The target is a bacterial ABC transporter domain-containing protein.

Target sequence: MSGFALPTPPDYEGALLLARDVTMRFGGVTAVSELTLAVPQGAIAGIIGPNGAGKTTVFNVLSGFYTPQEGDVIFAGKSIKGRKPYDICRLGMARTFQNIRLSRQMTVLENIMVGCHVRRHCPWWMAPLGLPRFYREEAEIARKGRLLAERVNLGDQLDEKAGSLPYGAQRRLEIARALATEPRLLLLDEPAAGMNPQESLDLMHFIGHIRDEFNLTILLIEHDMKVVMGVCQYIWVMEYGALIAQGDPESVRNNPVVIRAYLGEDVVVQHA

Starting nanobody, numbered sequentially: EVQLVESGGGLVQAGGSLRLSCVASGIGYSLRNMAWYRQPPGNERDWVATIVRERLYYADSVKGRFTVSRDNAKNTLYLQMNSLEPEDTATYYCWDIRKAIWGQGTLVTVSS

A model of the two together, with the target as the first chain:
Amino acid sequence: MSGFALPTPPDYEGALLLARDVTMRFGGVTAVSELTLAVPQGAIAGIIGPNGAGKTTVFNVLSGFYTPQEGDVIFAGKSIKGRKPYDICRLGMARTFQNIRLSRQMTVLENIMVGCHVRRHCPWWMAPLGLPRFYREEAEIARKGRLLAERVNLGDQLDEKAGSLPYGAQRRLEIARALATEPRLLLLDEPAAGMNPQESLDLMHFIGHIRDEFNLTILLIEHDMKVVMGVCQYIWVMEYGALIAQGDPESVRNNPVVIRAYLGEDVVVQHA
Amino acid sequence: EVQLVESGGGLVQAGGSLRLSCVASGIGYSLRNMAWYRQPPGNERDWVATIVRERLYYADSVKGRFTVSRDNAKNTLYLQMNSLEPEDTATYYCWDIRKAIWGQGTLVTVSS
């Protein structure tokens, strides 16, 4: 290739998820500064950066746990700024890992069924009346939960307590519970945290598989660039609350600014 | 929305100097997350310099010779290029990191 393989600028107007000029402050500290990102439908994209770069704050803004002071978040063509996390989940944005923990004393199937209840159609009051429609919906949720468990390689473990699963299986279960909400967009908050390199690779392969199988859009955050290189099509890199780079994985990996940020070598601030 | 236009390129003798400008149009635009790249004839674009908020980064090949500065009131980014060498011959582009937008480029030719 003779030229720069330029990242195609995201189609901001057609993106499934658009963060536009988002600024989030805590007191006098700006944790995220003028962030713009756009995730097209069907993509697996990532936000990476050193610890303390603002990545988790971004996910908290996107999922409705924080309301940014400036900017907007547009999901599926609608502003979600100011909406609560449950409402955003019902719109089709699910999030796993740092803020939503498995119910460790419940079984695999029961954990998945919690996610299925987001889409409940039958009024809850029908249960005390013993109405057949309520029990049909509960049976259908259990059937969907069993099928979903099989699709994430947990079919043999349905009756095991979530807390007894190996760590990798617990991660798959967390993803399965999020998938049970039938999302359009899945936010994965450091899904490979605490894993050795082989486990991380296996999980990223699994993430690629579920994107294809469930026709998902995925945005993940991770610390380690090696973790995301095989799965993401587009990457935003943050340092000290600001974007320092973006593009395809190859261009980001080779970007000297990104490399220096991960080595911890700071450049002396120069006044203009 | 934001448009980037480079200027200041031209033909210069080895050892000479040029100052490139990148003008960013748009009300309220901040030049905090910007970079300079260059594309030598027949080659891929190479990174030259980056400015993110208050931090400056330079490629090793240009340290000490090139200086990035900006004037936020004019929405203008500058690249001062001193002690130019023939290998600095390239089309120079500014890049908006936040919006992922390239400028059109300005050609710099350094003759020996």

All structures and binding effects described here come from prediction, not from measurement.

## Trial 1: CDR2 and CDR3

What does L56->F + I97->P do to the starting nanobody? Predicted affinity decreases sharply. L56 lay against target Q270, while I97 packed on target L243, I244 and A245 and hydrogen-bonded through its backbone to target Q246. Proline lacks a backbone NH and might disrupt that arrangement, but the variant has no reliable pose to check.

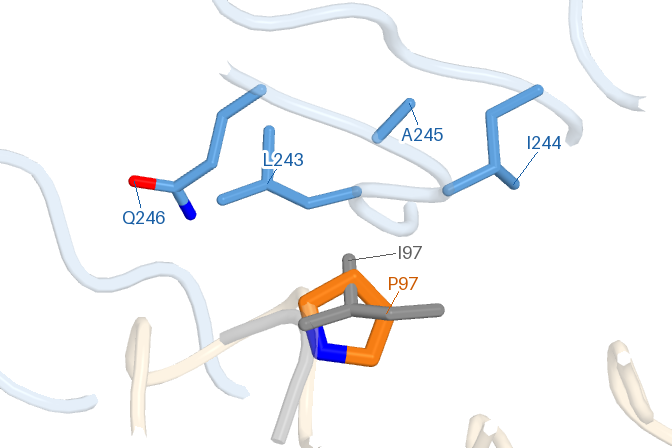
I97->P beside target L243 to Q246, with the old side chain gray, the new one orange and target residues blue. Each close-up shows one of several predicted models, with close polar atoms joined by dashes; the discussion ignores those that don't recur across predictions.

## Trial 2: two CDR3 positions

How does W95->I + A100->N fare? It is predicted to be very harmful, and the placement becomes uncertain. W95 and A100 rested on target P7 and P9, respectively. These nonpolar rings may be poorly served by a smaller side chain at 95 or a polar one at 100.

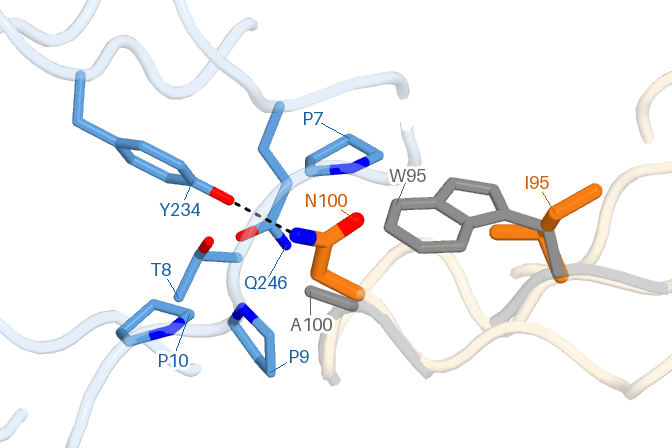
W95->I + A100->N near target P7, P9 and Q246.

## Trial 3: neighbours in CDR2

What follows from R53->Y + E54->D? A large predicted gain makes this the current lead. Y53 keeps the packing on target A242, adds target S33, and trades a hydrogen bond to the target Y240 backbone for one to target E34. Where E54 only grazed the target's tail, D54 bonds backbone to backbone with target Q270. Either edit could be responsible.

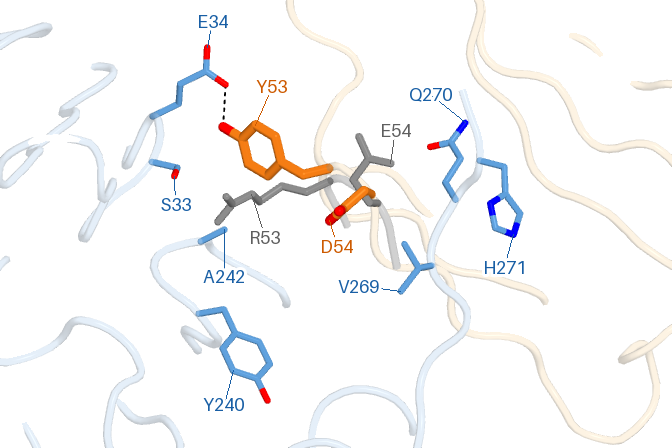
R53->Y + E54->D with target S33, E34, Y240, A242 and Q270.

## Trial 4: positions 58 and 98

What about Y58->R + R98->L? The pair is expected to hurt badly. Position 58 keeps its backbone hydrogen bond to target R260. In CDR3, however, L98 merely packs on target L243, giving up arginine's salt bridge to target D21 and hydrogen bonds to target Y12, E34 and Q246. This acidic patch probably needs a positive partner.

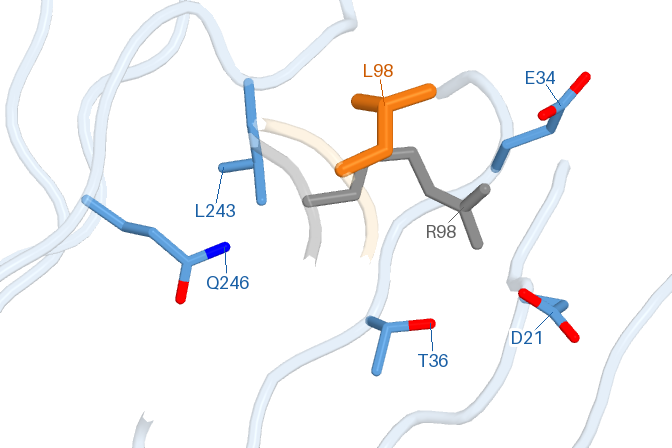
R98->L near target D21, E34, L243 and Q246.

## Trial 5: positions 54 and 98

How does D54->Y + R98->K compare with the current lead? Predicted affinity decreases. Y54 retains the backbone bond to target Q270, while K98 forms a salt bridge with target E34 instead of D21. Lysine keeps the charge but may not replace arginine's branched hydrogen-bonding group, though Y54 could also contribute.

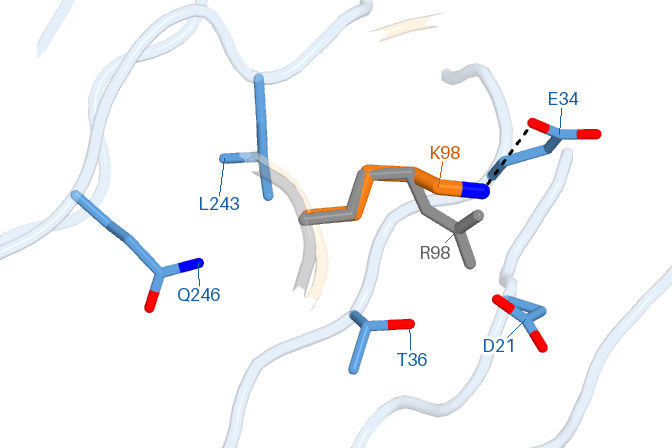
R98->K near target D21, E34 and Q246.

## Trial 6: a pair of isoleucines

What comes of R55->I + A100->I? The result is a large predicted loss, with no dependable pose. R55 hydrogen-bonded to the target E239 backbone and packed on target Y240 and V267, while A100 touched target P9 and Q246. Isoleucine cannot supply that side-chain hydrogen bond, but the two effects cannot be separated.

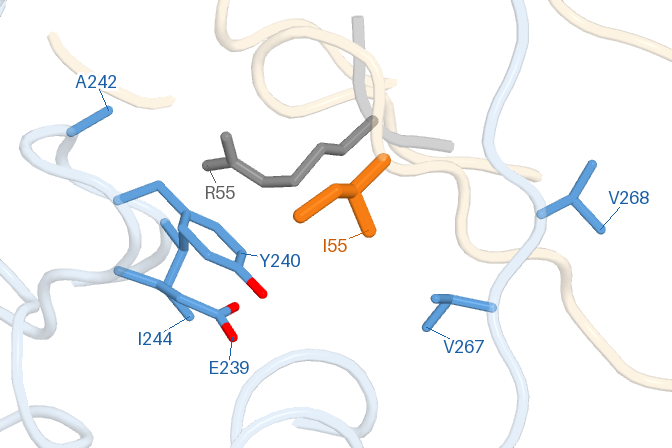
R55->I beside target E239, Y240 and V267.

## Trial 7: position 97

What does I97->T do alone? It is predicted to be harmful. Threonine keeps the backbone bond to target Q246 and still touches target L243 and I244, but loses target A245. Binder V52 also leaves target I244. This hydrophobic strand seems to prefer the larger, nonpolar isoleucine.

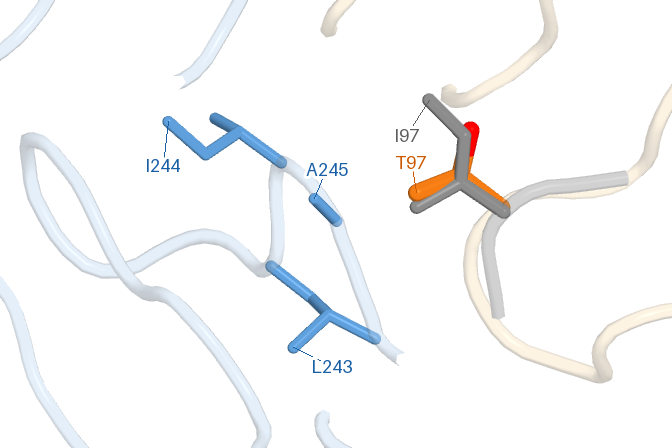
I97->T against target L243, I244 and A245.

## Trial 8: CDR1 and CDR2

What is the effect of R32->K + Y57->T? Predicted affinity decreases steeply, and no trustworthy pose emerges. R32 formed a salt bridge with target E34, while Y57 hydrogen-bonded to target E239 and covered target V257 and V267. Threonine is probably too short to span those sites, although K32 may also matter.

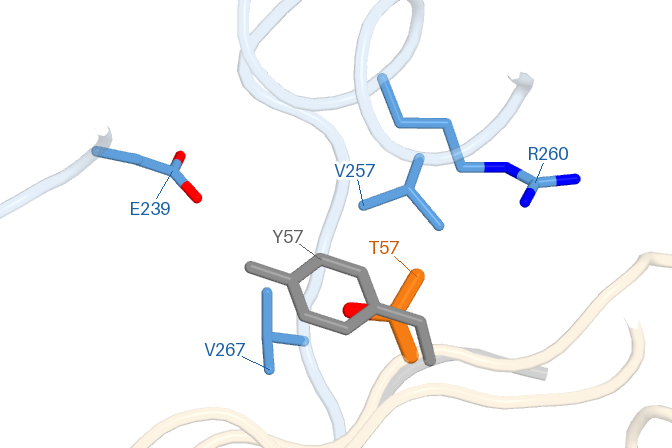
Y57->T among target E239, V257, R260 and V267.

## Trial 9: positions 51 and 54

How does I51->P + D54->L turn out? It is expected to hurt greatly, leaving the binding mode unresolved. I51 only brushed target Q270, and D54 bonded to it through the backbone. Proline might distort the base of CDR2, but the contacts do not establish a cause.

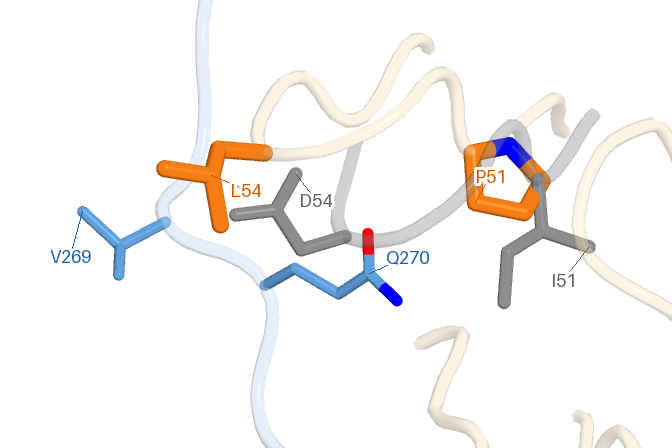
I51->P + D54->L near target V269 and Q270.

## Trial 10: positions 56 and 98

What happens with L56->F + R98->L? A large loss is predicted. F56 keeps a backbone bond to target V268 but no longer packs on it. L98 exchanges arginine's polar network for packing on target L243, as in trial 4, which casts suspicion on that shared edit.

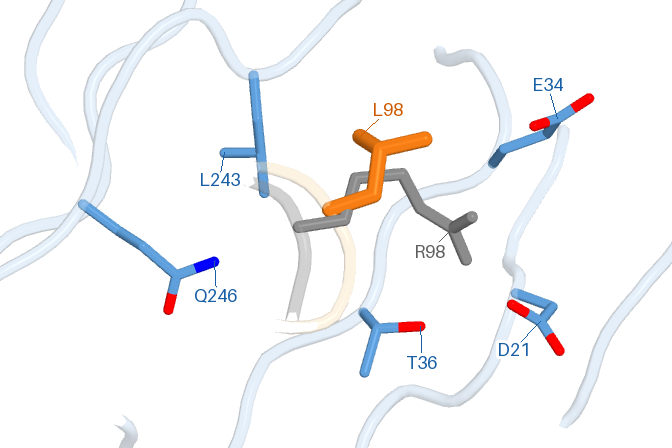
R98->L with target D21, E34, T36 and L243.

## Trial 11: position 54

What does D54->Q change? It is predicted to be harmless but no better, so D54 stays. The bond to target Q270 survives. Because it joins two backbones, it probably does not depend on a negative side chain.

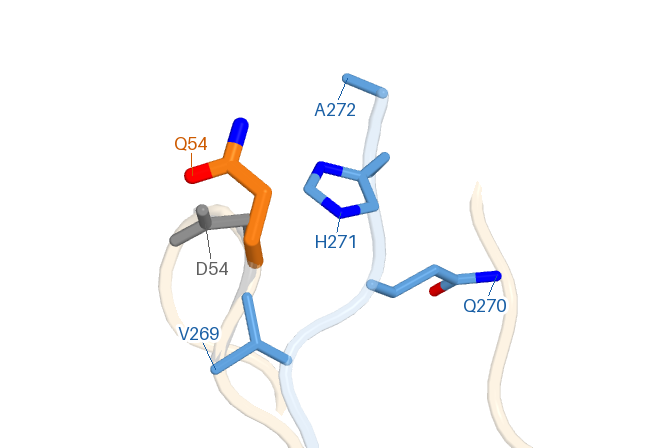
D54->Q alongside target V269 to A272.

## Trial 12: position 32

How does R32->K perform by itself? Predicted affinity decreases markedly. Despite keeping the charge, K32 loses the salt bridge to target E34 and finds no stable replacement, and binder R55 loses its packing on target V267. This edit could alone account for trial 8, leaving the effect of T57 unknown.

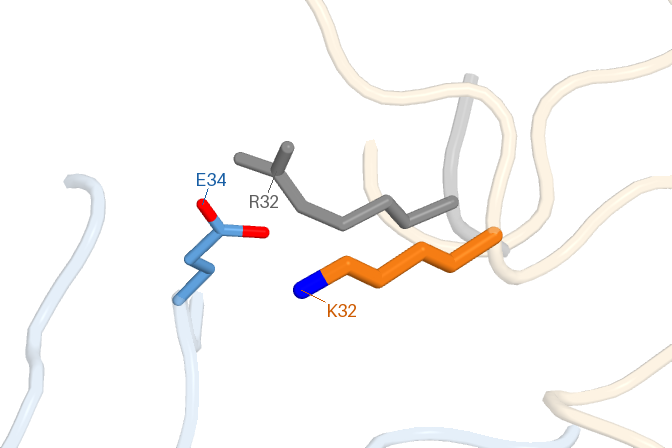
R32->K near target E34.

## Trial 13: positions 53 and 100

Where does Y53->R + A100->L take the design? The pair is predicted to be helpful and becomes the current lead. The restored R53 gives up tyrosine's bond to target E34 but hydrogen-bonds to the backbones of target T30 and Y240. L100 keeps alanine's contacts with target P9 and Q246 and also reaches target P7. Leucine plausibly covers the prolines better, though neither edit is tested alone.

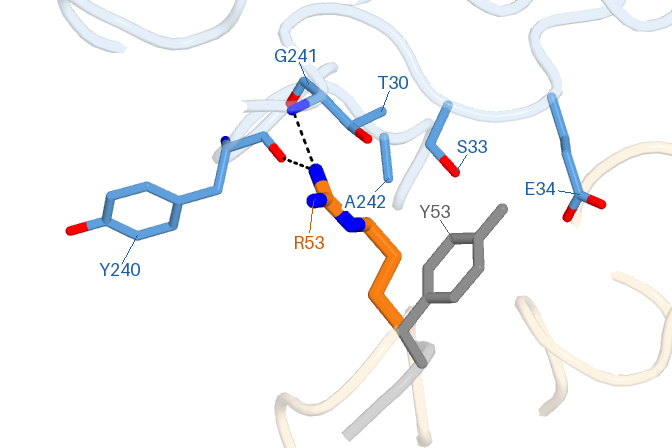
Y53->R among target T30, S33, E34, Y240 and A242.

## Trial 14: two CDR2 tyrosines

What does Y57->F + Y58->V bring? Predicted affinity is essentially unchanged, and both tyrosines stay. Without the hydroxyl, F57 loses the hydrogen bond to target E239, but its ring still covers target V257 and R260 and adds target A261 and D266. V58 makes a backbone bond to target R260, which Y58 now scarcely touched. These changes may offset each other.

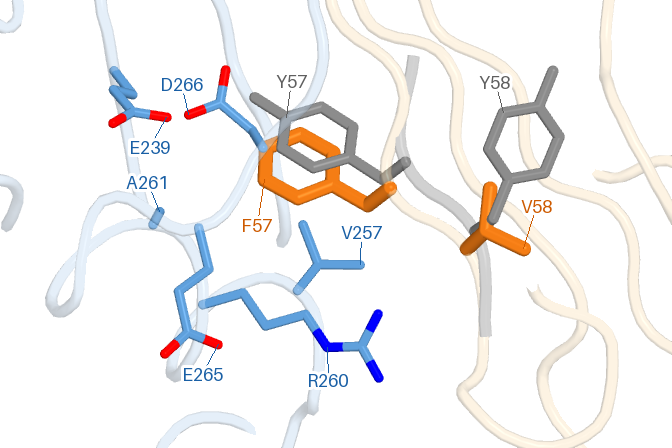
Y57->F + Y58->V near target E239, V257, R260 and D266.

## Trial 15: positions 32 and 99

How does the current lead respond to R32->G + K99->R? The combination is expected to hurt severely. G32 loses the salt bridge to target E34, and R99 loses lysine's salt bridge to target D21, only skimming target P9. Binder W95 also parts from target P7. Glycine's flexibility or arginine's bulk might unsettle the loops.

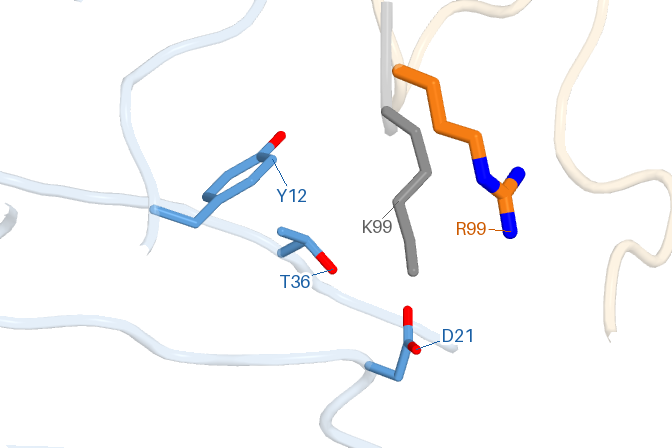
K99->R near target Y12, D21 and T36.

## Trial 16: position 98

What does R98->L do on its own? It gives a large predicted loss and no credible pose. Leucine can replace neither the salt bridge to target D21 nor the hydrogen bond to the target E34 backbone. This supports the inference that L98 contributed heavily in trials 4 and 10.

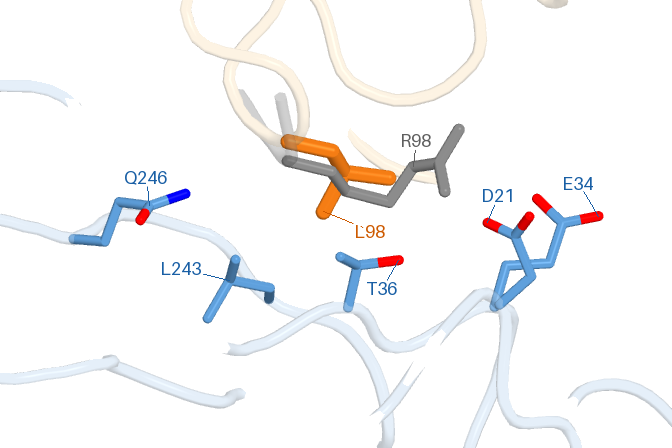
R98->L beside target D21, E34 and Q246.

## Trial 17: CDR1

What results from R32->S? Predicted affinity increases, and the edit is kept. S32 hardly touches target E34, so that salt bridge disappears, as does the one between binder K99 and target D21. Both therefore seem dispensable, and their loss alone cannot explain trials 12 and 15. The contacts do not show why serine is favored.

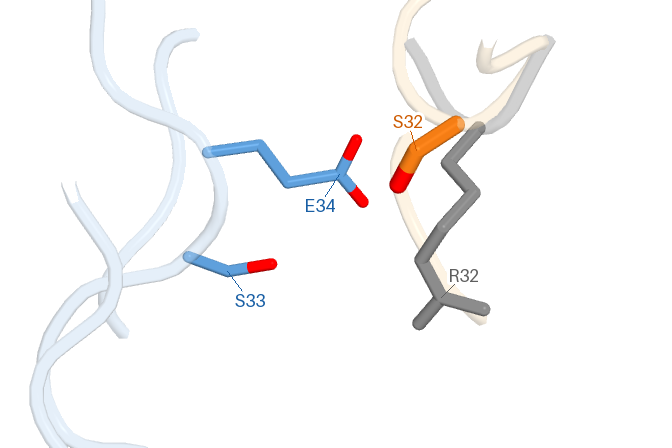
R32->S next to target S33 and E34.

## What the target wants

The best design overall carries R32->S + E54->D + A100->L, with a confidently modelled interface and a large predicted gain over the start.

Final sequence: EVQLVESGGGLVQAGGSLRLSCVASGIGYSLSNMAWYRQPPGNERDWVATIVRDRLYYADSVKGRFTVSRDNAKNTLYLQMNSLEPEDTATYYCWDIRKLIWGQGTLVTVSS

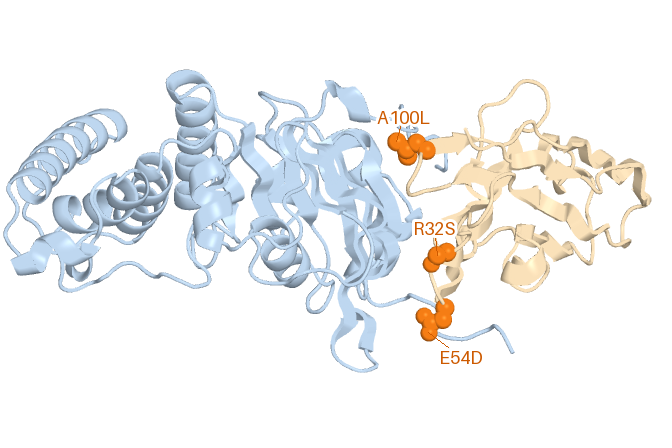
The final complex, with the target pale blue, the binder pale orange and side chains that differ from the start as orange spheres.

The predictions favor arginine at binder position 98, facing target D21 and E34, and isoleucine at 97, against target L243 and I244. Nonpolar side chains suit the target's N-terminal loop: W95 and L100 cover its prolines, while framework Y37 and W102 meet target L6. Framework W47 rests on the target helix around V257, and D60 pairs with target R260, though these framework positions are never varied.

In CDR2, the favored design has arginines at 53 and 55 beside target Y240, and an aromatic ring at 57 over target V257. Position 54 accepts aspartate or glutamine. In CDR1, serine is preferred at 32.

The clearest edits to avoid, by prediction, are leucine at 98, threonine at 97 and lysine at 32. Prolines at 51 and 97 are suspect, but appear only in paired edits.